Client: The target is BioV, a pimelyl-ACP methyl ester esterase from Helicobacter. Its sequence is: MRFFSGFGFVNESVLFEEWLLKGAYDVSGFSMGAIKAIEYAYNEILQQRRINSLLLFSPCMLAHKSLAFKRLQLSSFQKDPQSYMDNFYQEVGLSAQLERFKKEGSLEELEFLLNYKYSDSIIRLLLEKGVKIEVFIGLKDKITDIQALLEFFMPLVQVWQFKDCNHLLQKS

My starting nanobody is: QVQLVESGGGLVRTGGSLRLSCAASGSGPKNLRMKWYRQAPGLQREWIATIFSEGLTLYASSVEGRFTGSRENEETVYLYLNNLEPEDTAVYYCEVPDRREGKSYWGQGTQVTVSS

Co-folded model of the target and the binder:
Amino acid sequence: MRFFSGFGFVNESVLFEEWLLKGAYDVSGFSMGAIKAIEYAYNEILQQRRINSLLLFSPCMLAHKSLAFKRLQLSSFQKDPQSYMDNFYQEVGLSAQLERFKKEGSLEELEFLLNYKYSDSIIRLLLEKGVKIEVFIGLKDKITDIQALLEFFMPLVQVWQFKDCNHLLQKS
Amino acid sequence: QVQLVESGGGLVRTGGSLRLSCAASGSGPKNLRMKWYRQAPGLQREWIATIFSEGLTLYASSVEGRFTGSRENEETVYLYLNNLEPEDTAVYYCEVPDRREGKSYWGQGTQVTVSS
């Protein structure tokens, strides 16, 4: 099993263990890590290697946000990374019990997640090659654009929606 | 299918302590995430703790600092109830969710009664 961590997180895969698959060809990712998991699976499939499943937890979708919004995020991070991360964790809904999973993000990671455009053709290719794809979304998630995620993923794959869950798929 | 058995309930005085256990058996996934709930008379079941496979435990705010969860092995978890209050009187249940089959496995419950 290969797991890709989210922006600002490390070792958090245990939080999703209810859903995780443990096979050598099972791939998953959380938040920014969902993007990395898609790209990893795509690259493996292009090289004619096997991927069995792709599990995407709270994918981060922000590329459609205004240039002004993106510039504010990047400038705020550059000015004071610690304060930016503190606000980020508050918006995630990170409880004190989960602080062990914190890892300060980088400007490069933030720029990547703010500008990543999901490709319907990549998802369709993965499905064509037999990859089983599932997406997991908390409806109380304040980090990503839930409506944009649903509009993109619902026509393509199975999407699990959790009414009372935040970005970490925890009840707040 | 997984079968769950809770034990360790009883009658204690305010300020007392108990250890509850939940033992899983049968055929099915190993190393299961196990959740503790309680239900007081006339109330809905309340989530109180989640014990993950690696031993991480999350608590509801109502019990944080007083209750401690631990995992003994793949099949057995404990819930230590400390500084018990009359409001903790309830039937305590463990649950293993199986969301891929669209169901949950529940134990029979164990009664905890806290006298004033």

Where does it sit?

Consultant: On a largely helical patch including target V14, L15, E17, E18 and Q97. Numbering is sequential along each chain, with no antibody scheme. All structures and outcomes here are computed, not measured.

Client: Would you expect R100G, in the binder's CDR3, to destabilise the complex?

Consultant: Yes, that is the prediction. Binder R100 rests against target L21 and forms a salt bridge with E134. Glycine can do neither, and this candidate has no reliable pose. The start remains our baseline, the best design so far.

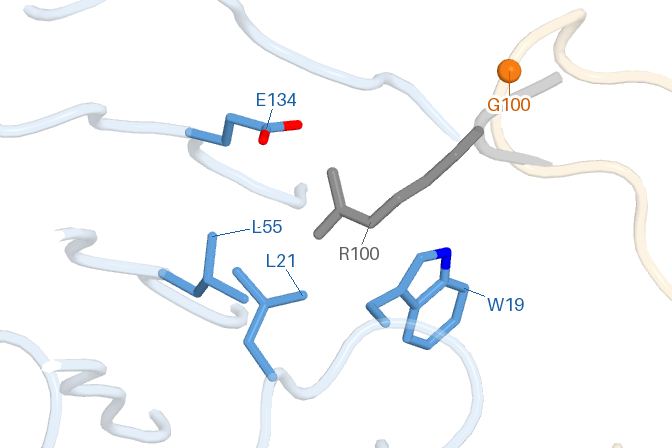
R100G beside target W19, L21, L55 and E134, with the old side chain gray, the new orange and the target blue. Here and below, any dashes link polar atoms that lie close in one sampled model; only those that persist from model to model count as bonds in the text.

Client: Is R33Y+L58Y beneficial, detrimental or neutral?

Consultant: Detrimental, as modelled, so it is dropped. In CDR1, R33 touches target E17 and pairs with E18; in CDR2, L58 meets target Q97 and L98. Tyrosines may fit poorly, but without a dependable pose neither can be singled out.

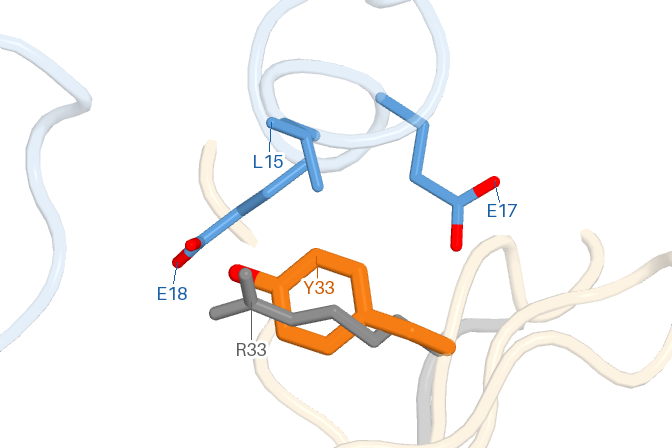
R33Y, overlaid on the earlier pose, near target L15, E17 and E18.

Client: Does N31D in CDR1 do anything to binding?

Consultant: Yes, it weakens predicted binding, so N31 stays. That asparagine only grazes target K22, and the variant's placement is uncertain. The contacts don't explain the loss.

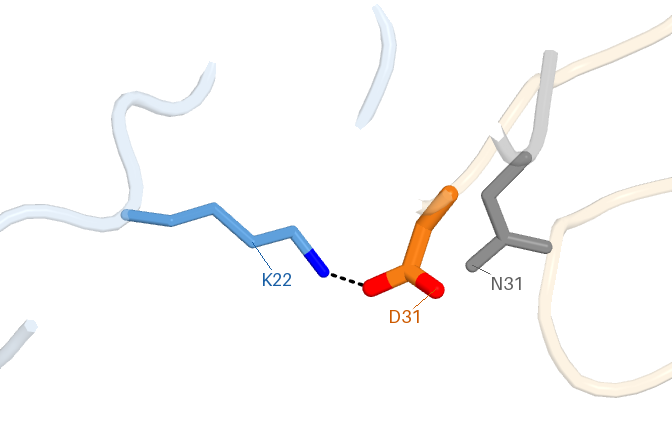
N31D beside target K22.

Client: Would P97N in CDR3 bind better or worse than the baseline?

Consultant: Far worse, by prediction. Proline lies against target E18, whereas asparagine yields no convincing pose. The ring may supply useful packing or rigidity, and it stays.

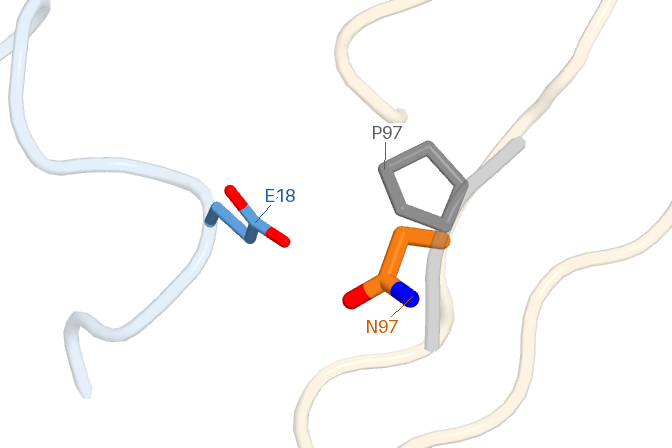
P97N, overlaid on the earlier pose, near target E18.

Client: What's the effect of R33V?

Consultant: Positive, as computed, making it the baseline. Valine still contacts target E17 and E18, although the salt bridge goes, as does binder E54's contact with target V14. A compact side chain may suit this spot more than a long, charged one.

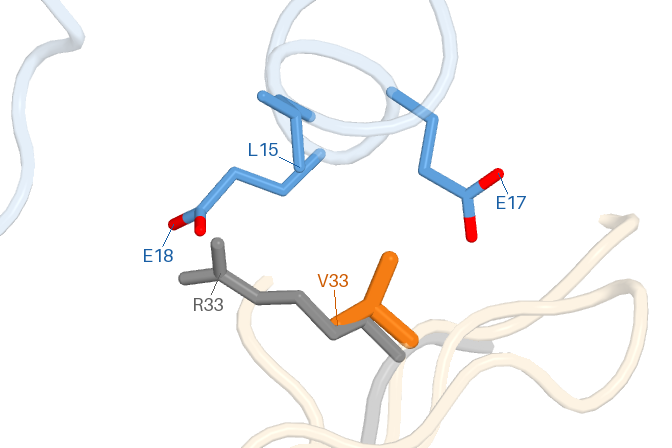
R33V beside target L15, E17 and E18.

Client: Is binding lower or higher after S53D+L56G in CDR2?

Consultant: Much lower, predictions say, so neither is kept. Binder S53 hydrogen-bonds to target E17 through backbone and side chain, while L56 leans on target F101. No clear pose emerges; aspartate may repel E17, and glycine removes a hydrophobic side chain.

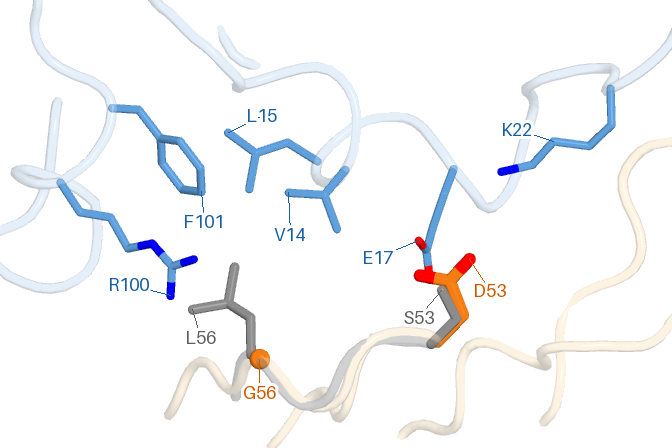
S53D+L56G, overlaid on the earlier pose, near target V14, L15, E17, K22, R100 and F101.

Client: Would you expect S53K+L56Y+R99A to destabilise the complex?

Consultant: Yes, severe destabilisation is expected, and the baseline holds. Both CDR2 residues grow, while CDR3 gives up R99, which by now touches target W19 and F136 and pairs with E134. The candidate cannot be placed reliably, and any of these edits could be responsible.

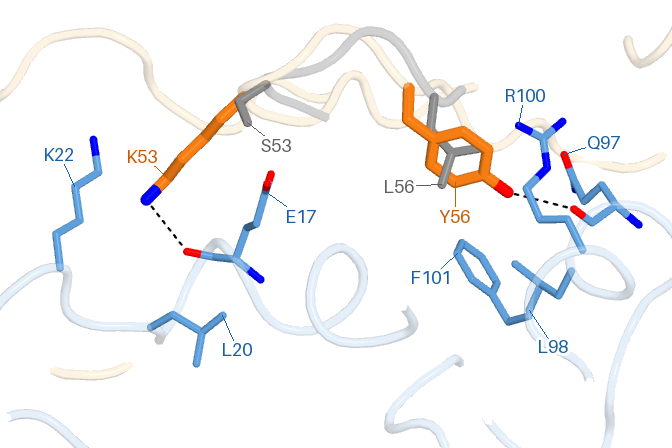
S53K+L56Y near target E17, L20, K22, Q97, L98, R100 and F101.

Client: Choose a label for R100G+G102R: beneficial, detrimental or neutral.

Consultant: Beneficial, by prediction, and both carry forward. Binder R100 now only brushes target L21, so a glycine without steady contacts probably costs less than before. Nearby in CDR3, R102 reaches target W160, where G102 has no lasting contact. Arginine's flat end suits aromatic rings, though that edit isn't tested alone.

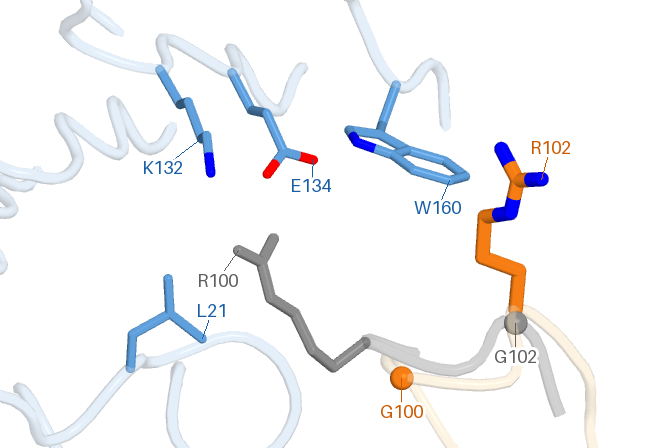
R100G+G102R near target L21, K132, E134 and W160.

Client: Does K35R+F52W+P97Y affect binding at all?

Consultant: Yes, it greatly weakens modelled binding and is discarded. In the baseline, binder K35 forms a salt bridge with target E18, P97 touches that same glutamate, and F52 covers target V14, L15 and E17. The candidate sits differently: R35 skims target E39 and N43, W52 meets target E39 and F112, and Y97 has no steady partner. The original site may not accommodate the added bulk.

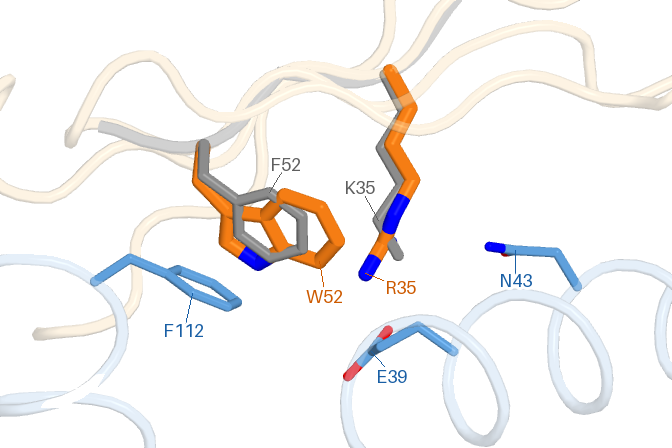
K35R+F52W, with the old binder overlaid on the new pose, near target E39, N43 and F112.

Client: Would P97R bind better or worse than the baseline?

Consultant: Neither; predicted binding is about the same, so P97 stays. Arginine trades packing for a salt bridge with target E18. Meanwhile, binder R99 gains a hydrogen bond to target L20's backbone but loses its bridge to E134, so the changes may cancel.

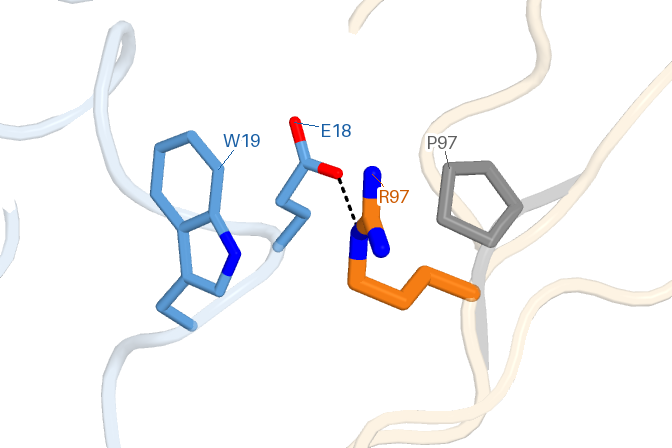
P97R beside target E18 and W19.

Client: What's the effect of N31V+D98I?

Consultant: Positive, as modelled, and both join the baseline. N31's faint contact with target K22 goes, and neither V31 nor CDR3 position 98, before or after, steadily touches the target. Binder E54 regains target V14, while R99 loses bonds to target W19 and E134. These contacts leave the gain unexplained.

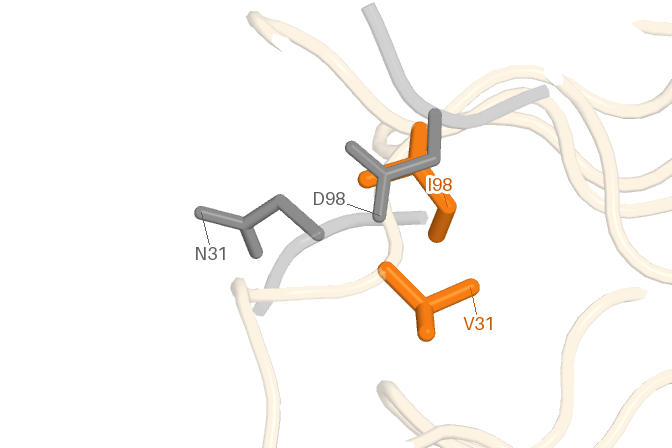
N31V+D98I, with the old binder overlaid on the new pose and no target residue close enough to draw.

Client: Is binding lower or higher after V33N+F52Y?

Consultant: Much lower, as computed, so the baseline stands. Unlike valine, N33 hardly reaches target E17 and E18. Y52 keeps phenylalanine's contacts and adds a hydrogen bond to target Q170, which binder L58 stops touching. Lost packing may outweigh the new bond.

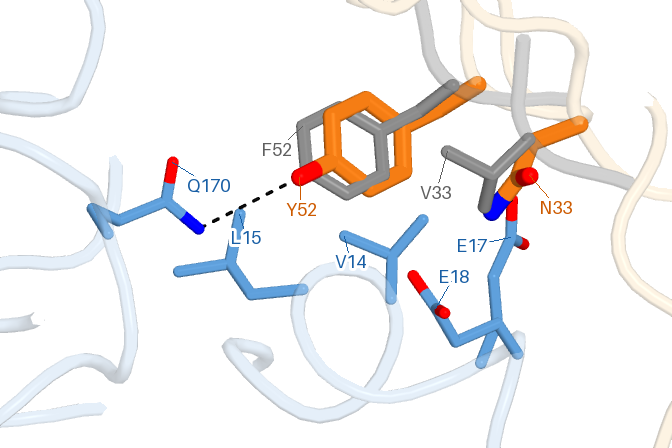
V33N+F52Y near target V14, L15, E17, E18 and Q170.

Client: Would you expect P97R to destabilise the current complex?

Consultant: No, it is predicted to stabilise it, and becomes the baseline. This time arginine keeps proline's packing against target E18 while adding the salt bridge. Binder V31 also meets target E17, and R102 hydrogen-bonds to target W19's backbone. The edit's value apparently depends on its neighbours, now V31 and I98.

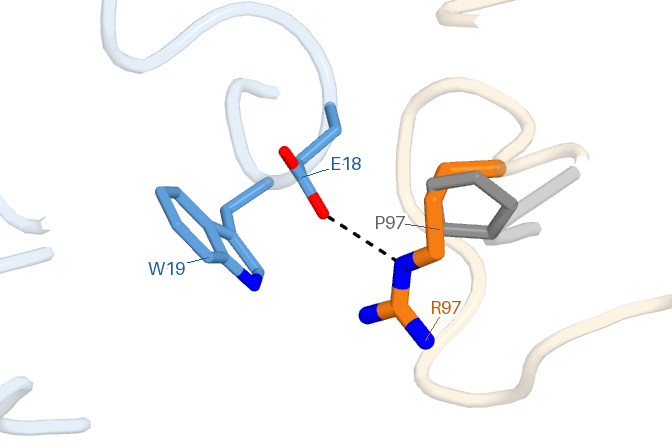
P97R beside target E18 and W19.

Client: Which label fits V33Y+R102V: beneficial, detrimental or neutral?

Consultant: Strongly detrimental, by prediction, so both are dropped. Tyrosine may crowd valine's place against target E17 and E18. The candidate also sacrifices R102, which bonds to target W19, lies against W19 and W160, and pairs with E134. No trustworthy pose shows which matters more.

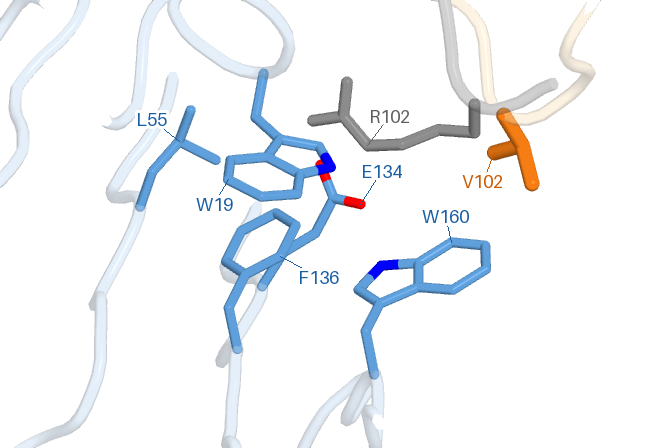
R102V, overlaid on the earlier pose, near target W19, L55, E134, F136 and W160.

Client: Does E54S in CDR2 do anything to binding?

Consultant: Yes, it sharply weakens predicted binding, leaving the baseline unchanged. Glutamate contacts target V14 and forms a salt bridge with the target's R100. Short, neutral serine loses that bridge and only grazes V14. Binder L56 also loses target L98, and binder G100 its backbone bond with target E18.

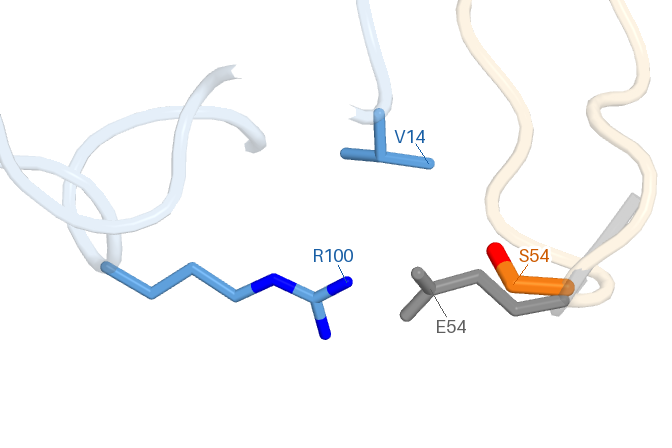
E54S beside target V14 and R100.

Client: Would F52Y+E54S+I98V bind better or worse than the baseline?

Consultant: Better, as modelled, and all three are kept. Y52 retains the ring's packing and hydrogen-bonds to target Q170. S54 again lacks the salt bridge, and V98, like isoleucine, just brushes target E18. Binder L56 trades target L98 for V14, L58 trades target Q170 for Q97, and Y59's backbone bonds to Q97. F52Y and E54S both appear in losing candidates, so the combination may let CDR2 settle differently.

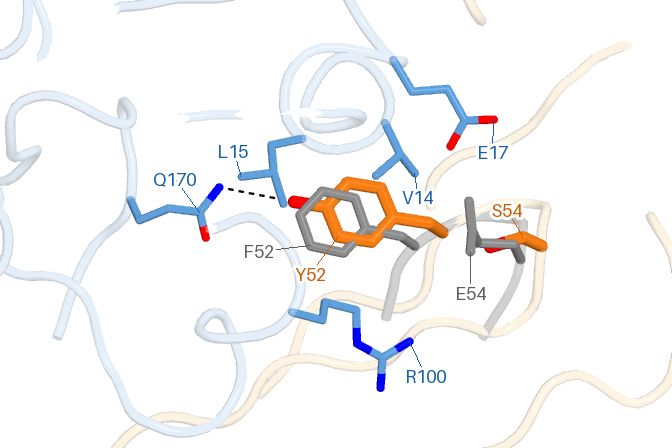
F52Y+E54S near target V14, L15, E17, R100 and Q170.

Client: Which design is best overall?

Consultant: This one, N31V+R33V+F52Y+E54S+P97R+D98V+R100G+G102R. It is predicted to bind far better than the start, with a confidently modelled interface: QVQLVESGGGLVRTGGSLRLSCAASGSGPKVLVMKWYRQAPGLQREWIATIYSSGLTLYASSVEGRFTGSRENEETVYLYLNNLEPEDTAVYYCEVRVRGERKSYWGQGTQVTVSS

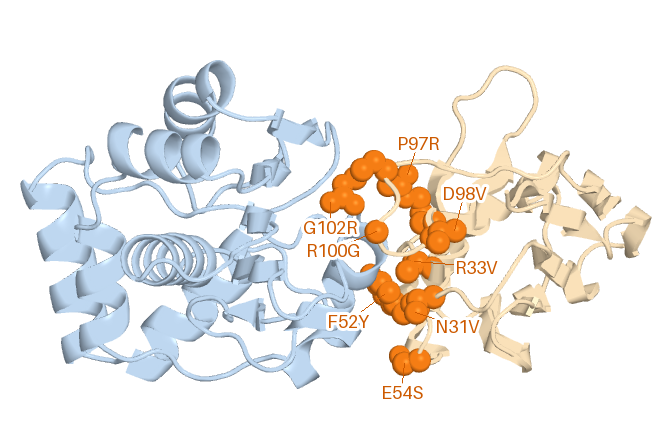
The whole final complex, target pale blue and binder pale orange, with side chains that differ from the start as orange spheres.

Client: So what does this target want from a binder?

Consultant: The predictions favor positive charges at binder K35 and R97 around target E18, with compact valine at 33 and small, polar S53 against target E17. In CDR2, they favor aromatic Y52 over target V14 and L15, its hydroxyl reaching Q170, and leucines at 56 and 58 against target F101 and L98. In CDR3, they favor R102 spanning target W19, W160 and E134, with R99 and G100 bonding to the target's backbone.

They disfavor aspartate at binder position 31 and asparagine at 97. On evidence from combined edits only, they also disfavor tyrosine or asparagine at 33, charge at 53, valine at 102, and enlarging 35, 52 and 97 together. E54S and R100G each lose alone and are favored only alongside other edits.